Scientist: The target is a thioesterase from Alicyclobacillus, possibly just one domain of it: MTTKTQIEILVRSTEIDVNGHVNNAKYLEYLEWGREDWYEQLGLDYQTLKDMDIVTVVAHISADYKAEAIQNDRLRIITWLDSVRNTSMTMKQTINNQHDVVVLEATVVIVTVSASSHEKIRVPDQIRSLV

The starting design is a 69-residue minibinder: DAEIRQAILNVEGKELEVTYIKLEKGKVAANIKVDGKHYFFNSEEQLQKLDLSDSQKSRILKTQREAFQ

Computed backbone of the complex, before any changes:
Amino acid sequence: MTTKTQIEILVRSTEIDVNGHVNNAKYLEYLEWGREDWYEQLGLDYQTLKDMDIVTVVAHISADYKAEAIQNDRLRIITWLDSVRNTSMTMKQTINNQHDVVVLEATVVIVTVSASSHEKIRVPDQIRSLV
Amino acid sequence: DAEIRQAILNVEGKELEVTYIKLEKGKVAANIKVDGKHYFFNSEEQLQKLDLSDSQKSRILKTQREAFQ
């Protein structure tokens, strides 16, 4: 069982491009907010990791755009940890609308780095234990 | 989320911020913050080895059981 977290956002007029749909780059911000919430809900927010000398760095993100989103859609960003390697981990995320239609699927590779030395470090047990 | 619980405990005049995470097969992991220090366990055996007081450990376990009833 993989621990999943979610956030919900309301698509506002400022999210919409000239074609009446959410701009593709905007989805990346939603995904980032989803990952920030995942860390926070697990008790591993930015400051907590920083206190442990840990910073996470996104090394790769891929996204498959499955459907459009429009103003007033309610999007659920669902985030979970898929796998852990030595100094990196893979998170997966989906964005679903209020009708449970998949709008986007993403894979995110994250590297754990020492905040002080800037070298790659082993993914900490606080994260590794979640898989 | 049904698998995550957050609690603030007051034990011996200290505030503990605890995040419990329910994992497979009833296993629970937790992140604990107290006095700017961070602690982690993913088993009761590991919890007992942490540099926390017996009262703190007892309250953490009691709250864990209550959180997932």

How does it sit?

Colleague: All structures and outcomes here are computed, not measured, with each effect coming from a comparison of predicted interfaces. The binder lays four strands against the target. Its Ile4, Thr19, Ile21 and Leu23 cover a patch around target Leu42 and Leu130, while its Gln6 and Asn31 hydrogen-bond to target backbone. On the fourth strand, His38 meets target Thr48, Asp51 and Met52, and Phe40 rests against target Asp125 and Gln126.

Scientist: What does H38Y do in the first round?

Colleague: Predicted binding is essentially unchanged, so the start remains the running best. Like histidine, tyrosine contacts target Thr48, Asp51 and Met52 and hydrogen-bonds to Asp51, suggesting that either polar ring suits this site.

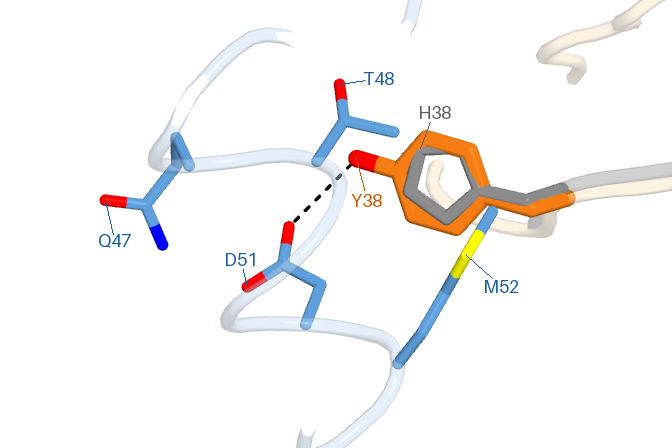
H38Y beside target Thr48, Asp51 and Met52, with the old side chain gray, the new one orange and target residues blue. Only one of the repeated predictions is pictured each time, with dashes for its possible hydrogen bonds; only those that persist from model to model count as bonds in the text.

Scientist: And I4G/E24D?

Colleague: Predicted affinity decreases sharply. Ile4 lay against target Thr3, Gln41 and Leu42, and loop residue Glu24 hydrogen-bonded to the backbone of target Met1. The variant has no reliable placement. Glycine removes a hydrophobic side chain and aspartate shortens the reach, so either could be responsible.

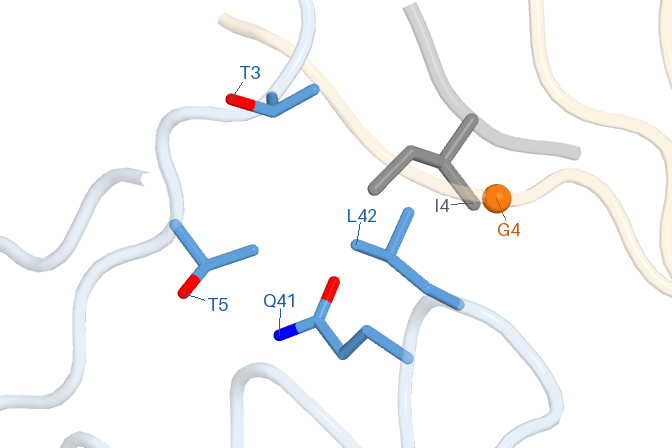
I4G near target Thr3, Gln41 and Leu42.

Scientist: What about I4L/I21V?

Colleague: It is expected to hurt badly. Both isoleucines touched target Leu42, with Ile21 also reaching target Leu130, and the binder's position is now uncertain. Both replacements are hydrophobic, so shape or size probably matters at one or both sites.

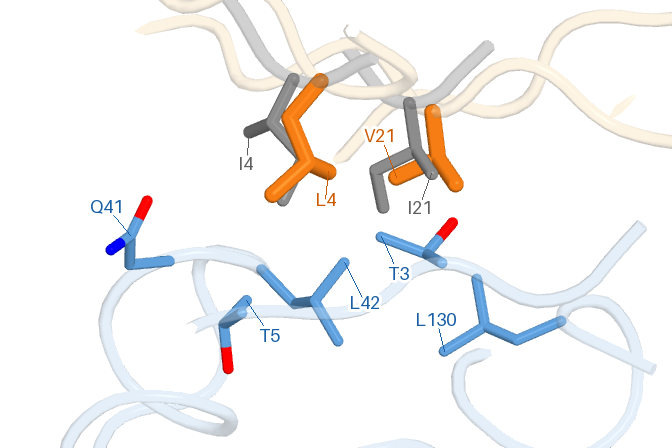
I4L/I21V around target Leu42 and Leu130.

Scientist: How does L23N/N42S fare?

Colleague: It is far inferior by the score, with no dependable pose. Leu23 covered target Leu130, and loop residue Asn42 hydrogen-bonded to target Ser129. A polar amide may suit the leucine poorly, or the shorter serine may miss the bond.

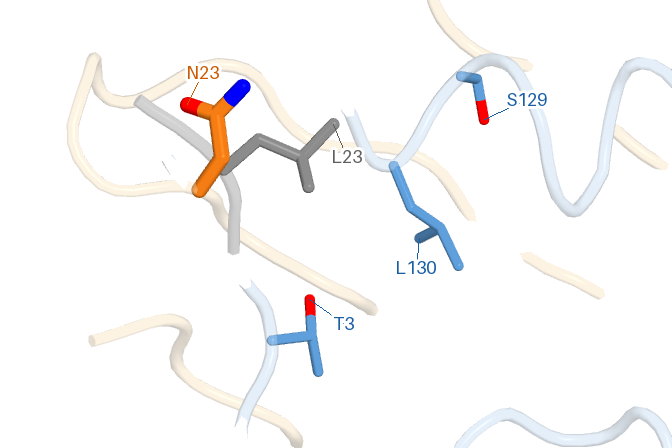
L23N near target Ser129 and Leu130.

Scientist: What happens with A29L/N42D?

Colleague: Predicted binding is improved, making this the running best. Ala29, on the third strand, had no steady contact, whereas leucine reaches target Ser129 and Leu130. Asp42 only grazes target Ser129, losing the hydrogen bond, and binder Leu23 eases off target Leu130. The new hydrophobic contact plausibly outweighs these losses, though the mutations come together.

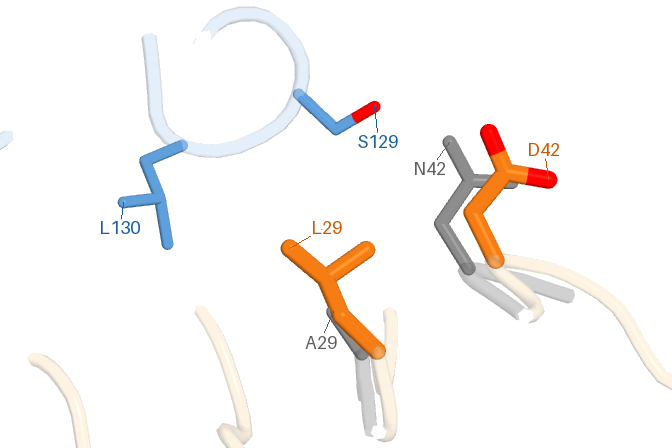
A29L/N42D beside target Ser129 and Leu130.

Scientist: And I21Y/F40H on that design?

Colleague: It is predicted to impair binding severely, and no clear pose emerges. Tyrosine brings bulk and a hydroxyl where Ile21 bridged target Leu42 and Leu130. Histidine offers a smaller, more polar ring where Phe40 met target Asp125 and Gln126. Either might disturb the fit.

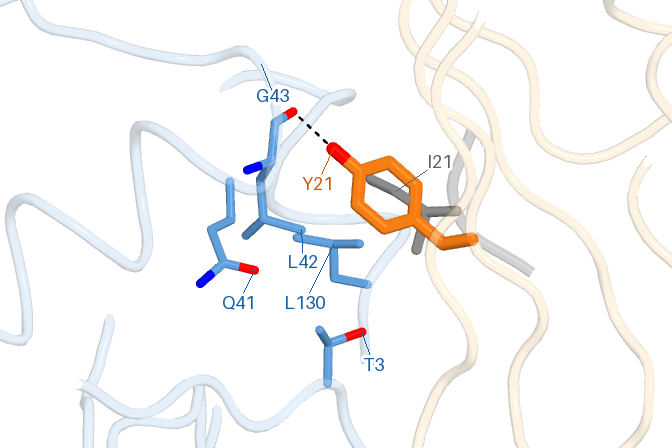
I21Y near target Leu42 and Leu130.

Scientist: What of I21L/G36S?

Colleague: Predicted affinity decreases steeply, and the placement is unreliable. Leucine branches differently from Ile21 and may fit target Leu42 and Leu130 less well. However, Gly36, which only brushed target Asp51, may allow a loop shape that serine resists.

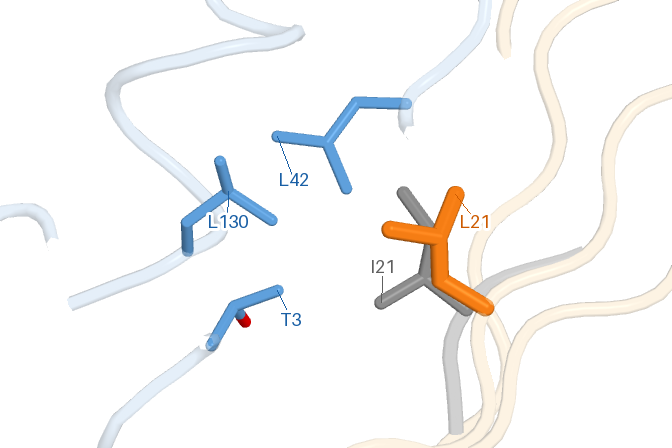
I21L near target Thr3, Leu42 and Leu130.

Scientist: What does N31E do?

Colleague: Predicted binding is greatly reduced. Asn31, on the third strand, hydrogen-bonded to the backbone of target Leu42 and touched target Leu44. The new contacts cannot be trusted, but glutamate is longer, charged and lacks the amide's hydrogen-bond donor, probably a poor match for backbone amid leucines.

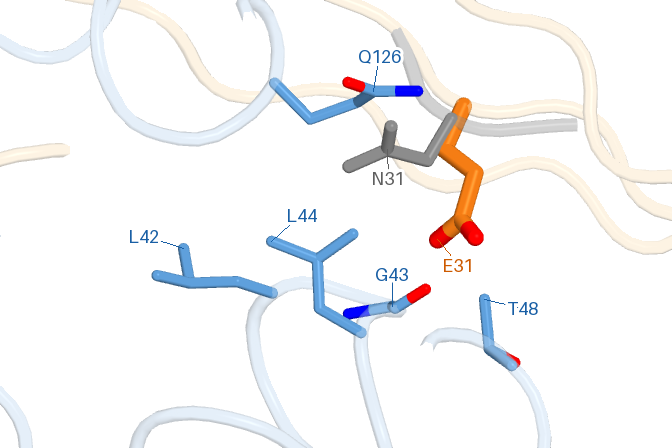
N31E laid onto the earlier pose, near target Leu42, Gly43 and Leu44.

Scientist: And D42N/D54S?

Colleague: It is about level by the score, so the running best stays. Binder residue 42 skims target Ser129 in either form, and binder residue 54, on the second helix, makes no steady contact before or after. This hints that Leu29 mattered more than Asp42 in the earlier gain.

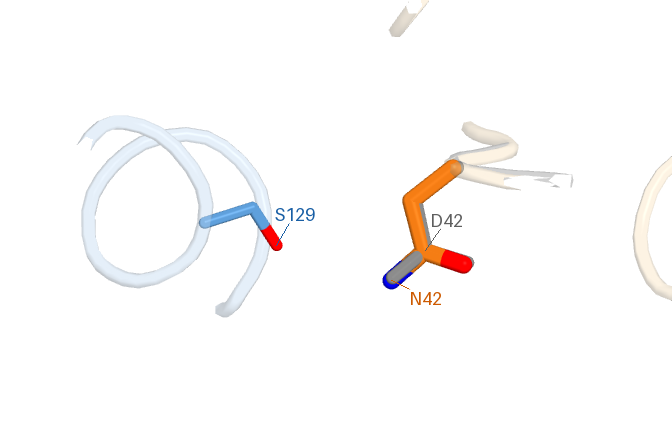
D42N beside target Ser129.

Scientist: How about I4R/I21F?

Colleague: The pair is expected to hurt greatly and leaves the pose unresolved. Where both isoleucines met target Leu42, arginine introduces charge and phenylalanine a broad ring. Either could spoil close hydrophobic packing.

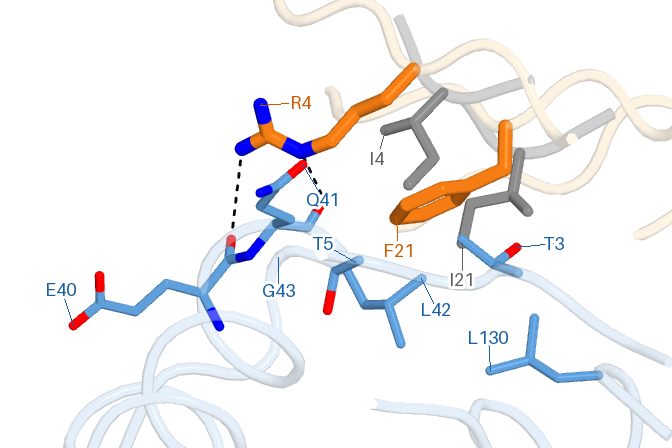
I4R/I21F around target Gln41, Leu42 and Leu130.

Scientist: What comes of L23Y/H38Q?

Colleague: Predicted binding is much reduced, with no trustworthy placement. Second-strand Leu23 lightly touched target Thr3, Ser129 and Leu130, and tyrosine may fit awkwardly there. Glutamine removes the ring that lay against target Thr48, Asp51 and Met52. Their effects cannot be separated.

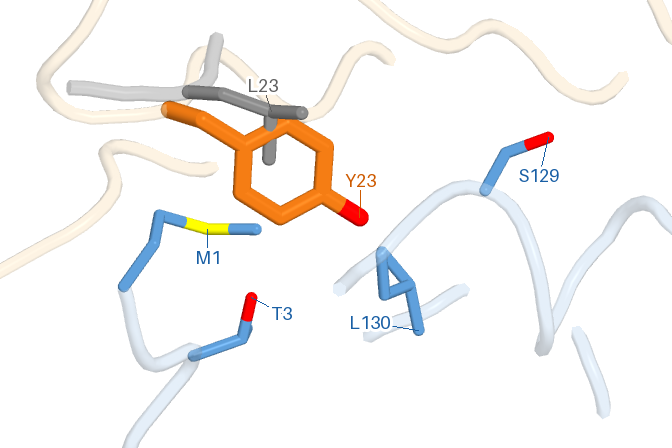
L23Y laid onto the earlier pose, near target Thr3, Ser129 and Leu130.

Scientist: And A2H?

Colleague: Predicted affinity decreases. Ala2, in the opening loop, rested on target Thr3, and histidine keeps that contact while adding target Thr2. The contacts do not explain the loss.

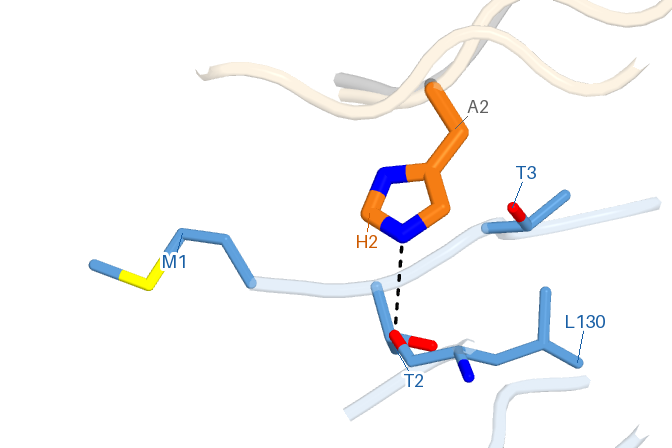
A2H beside target Thr2 and Thr3.

Scientist: How does L23F/H38T compare?

Colleague: It is inferior by the score. Phe23 engages target Met1, Thr3 and Leu130, and binder Ala2 gains a backbone hydrogen bond with target Thr2. But Thr38 keeps only target Thr48, losing Met52 and the Asp51 bond, and binder Leu29 loses target Leu130. The losses seem to dominate.

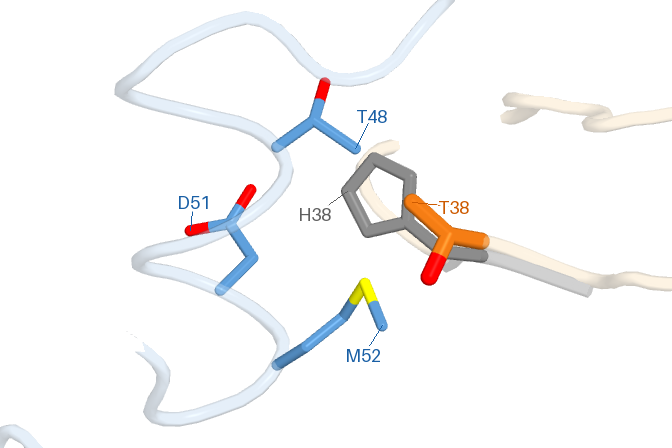
H38T beside target Thr48, Asp51 and Met52.

Scientist: What about A2I/L23M?

Colleague: It is predicted to impair binding. Ile2 touches target Thr3 as alanine did, and the longer Met23 reaches target Met1 and Leu130, while binder Asn31 loses target Leu44. The cause is unclear from these contacts.

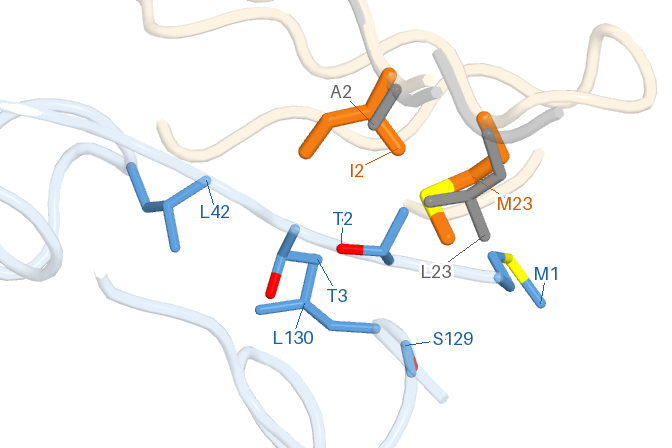
A2I/L23M near target Met1, Thr3 and Leu130.

Scientist: And D1N?

Colleague: Predicted affinity increases, and the mutation joins the running best. Asp1, at the binder's tip, hardly reached target Thr2. Asparagine lies against target Lys4 and hydrogen-bonds to its backbone, perhaps because a neutral amide can donate a bond where aspartate's side chain cannot.

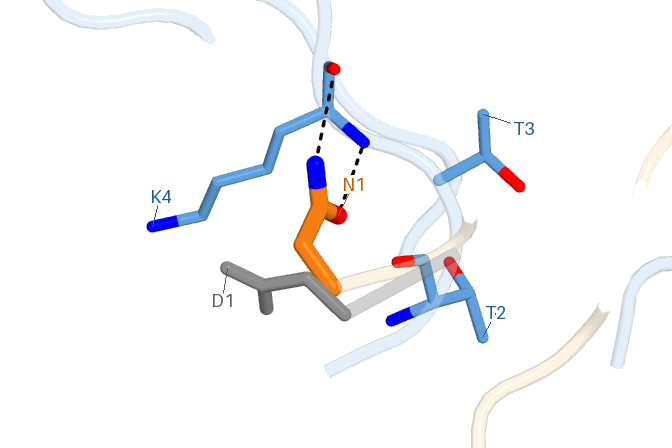
D1N beside target Thr2, Thr3 and Lys4.

Scientist: What does L29Y/N31V do?

Colleague: It is expected to hurt severely, and the binder has no convincing position. Valine cannot make Asn31's side-chain bond to the backbone of target Leu42. Tyrosine may also be too large where Leu29 met target Ser129 and Leu130.

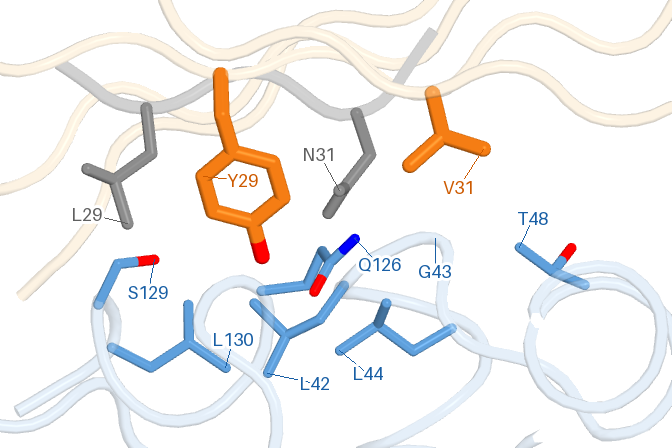
L29Y/N31V near target Leu42, Leu44, Ser129 and Leu130.

Scientist: How does E24K/F40L fare?

Colleague: Predicted binding is sharply reduced, leaving the pose in doubt. Glu24 by now only grazes target Met1, so losing Phe40's flat ring against target Asp125 and Gln126 is a plausible cause, although the charge reversal could also matter.

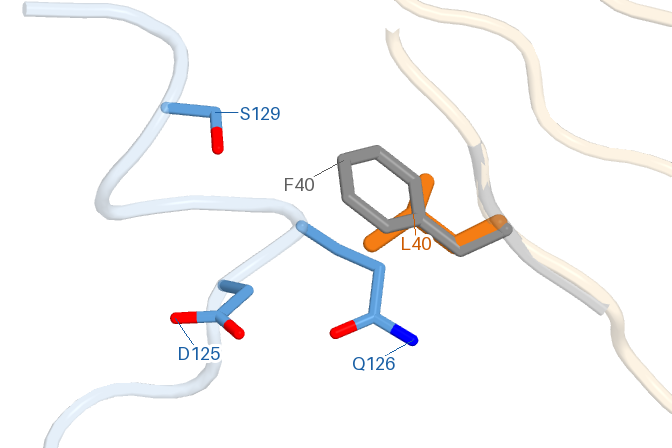
F40L laid onto the earlier pose, near target Asp125, Gln126 and Ser129.

Scientist: And Q6R/T19V?

Colleague: It is superior by the score and becomes the running best. First-strand Arg6 keeps the bonds glutamine was making to the backbone of target Glu40 and Gln41, and its charge may suit that glutamate. Second-strand Val19 still covers target Leu42 and Gly43, with a methyl replacing threonine's hydroxyl, which may suit the nonpolar surface. Binder Asp42 gains a bond to target Ser129, while binder Asn31 loses target Leu44. Neither mutation can be credited alone.

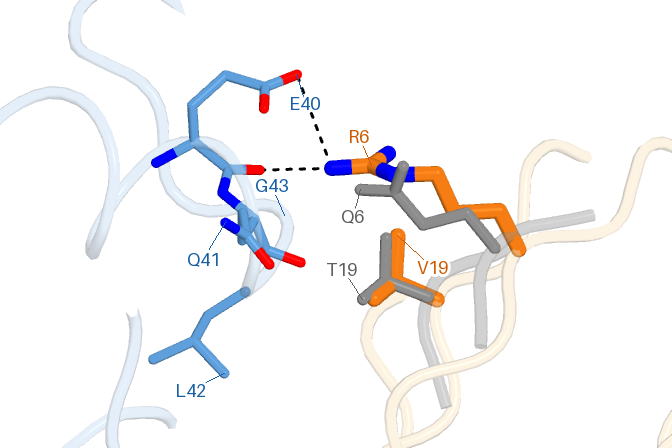
Q6R/T19V beside target Glu40, Gln41, Leu42 and Gly43.

Scientist: Which design is best overall?

Colleague: The one carrying D1N/Q6R/T19V/A29L/N42D, with a confidently modelled interface and predicted binding greatly improved over the start: NAEIRRAILNVEGKELEVVYIKLEKGKVLANIKVDGKHYFFDSEEQLQKLDLSDSQKSRILKTQREAFQ

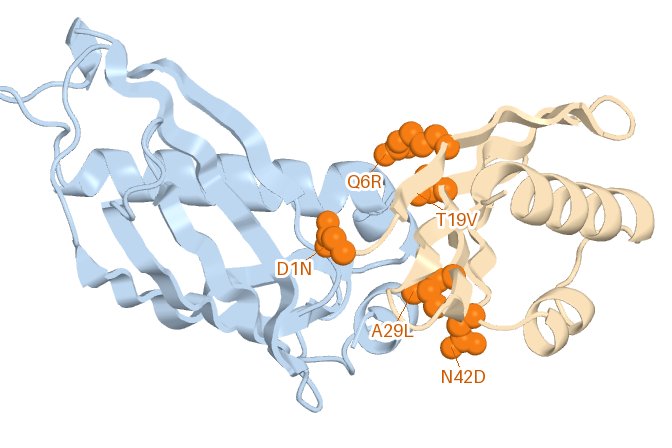
The final complex, with the target pale blue, the binder pale orange and side chains that differ from the start as orange spheres.

Scientist: So what does this target want from a binder?

Colleague: The predictions favor aliphatic side chains over target Leu42 and Leu130, supplied by binder Ile4, Val19, Ile21, Leu23 and Leu29. Around these, they favor hydrogen bonds to target backbone from binder Asn1, Arg6 and Asn31, with a small alanine at position 2. On the fourth strand, they favor histidine or tyrosine at 38, facing target Asp51, and keeping Phe40 against target Asp125 and Gln126. Binder position 42 appears to accept aspartate or asparagine.

They argue against glutamate at binder position 31 and histidine at 2. Every variant replacing binder Ile4, Ile21 or Phe40 also does far worse, even with similar side chains, though each carries two mutations, so the blame on any one position is uncertain.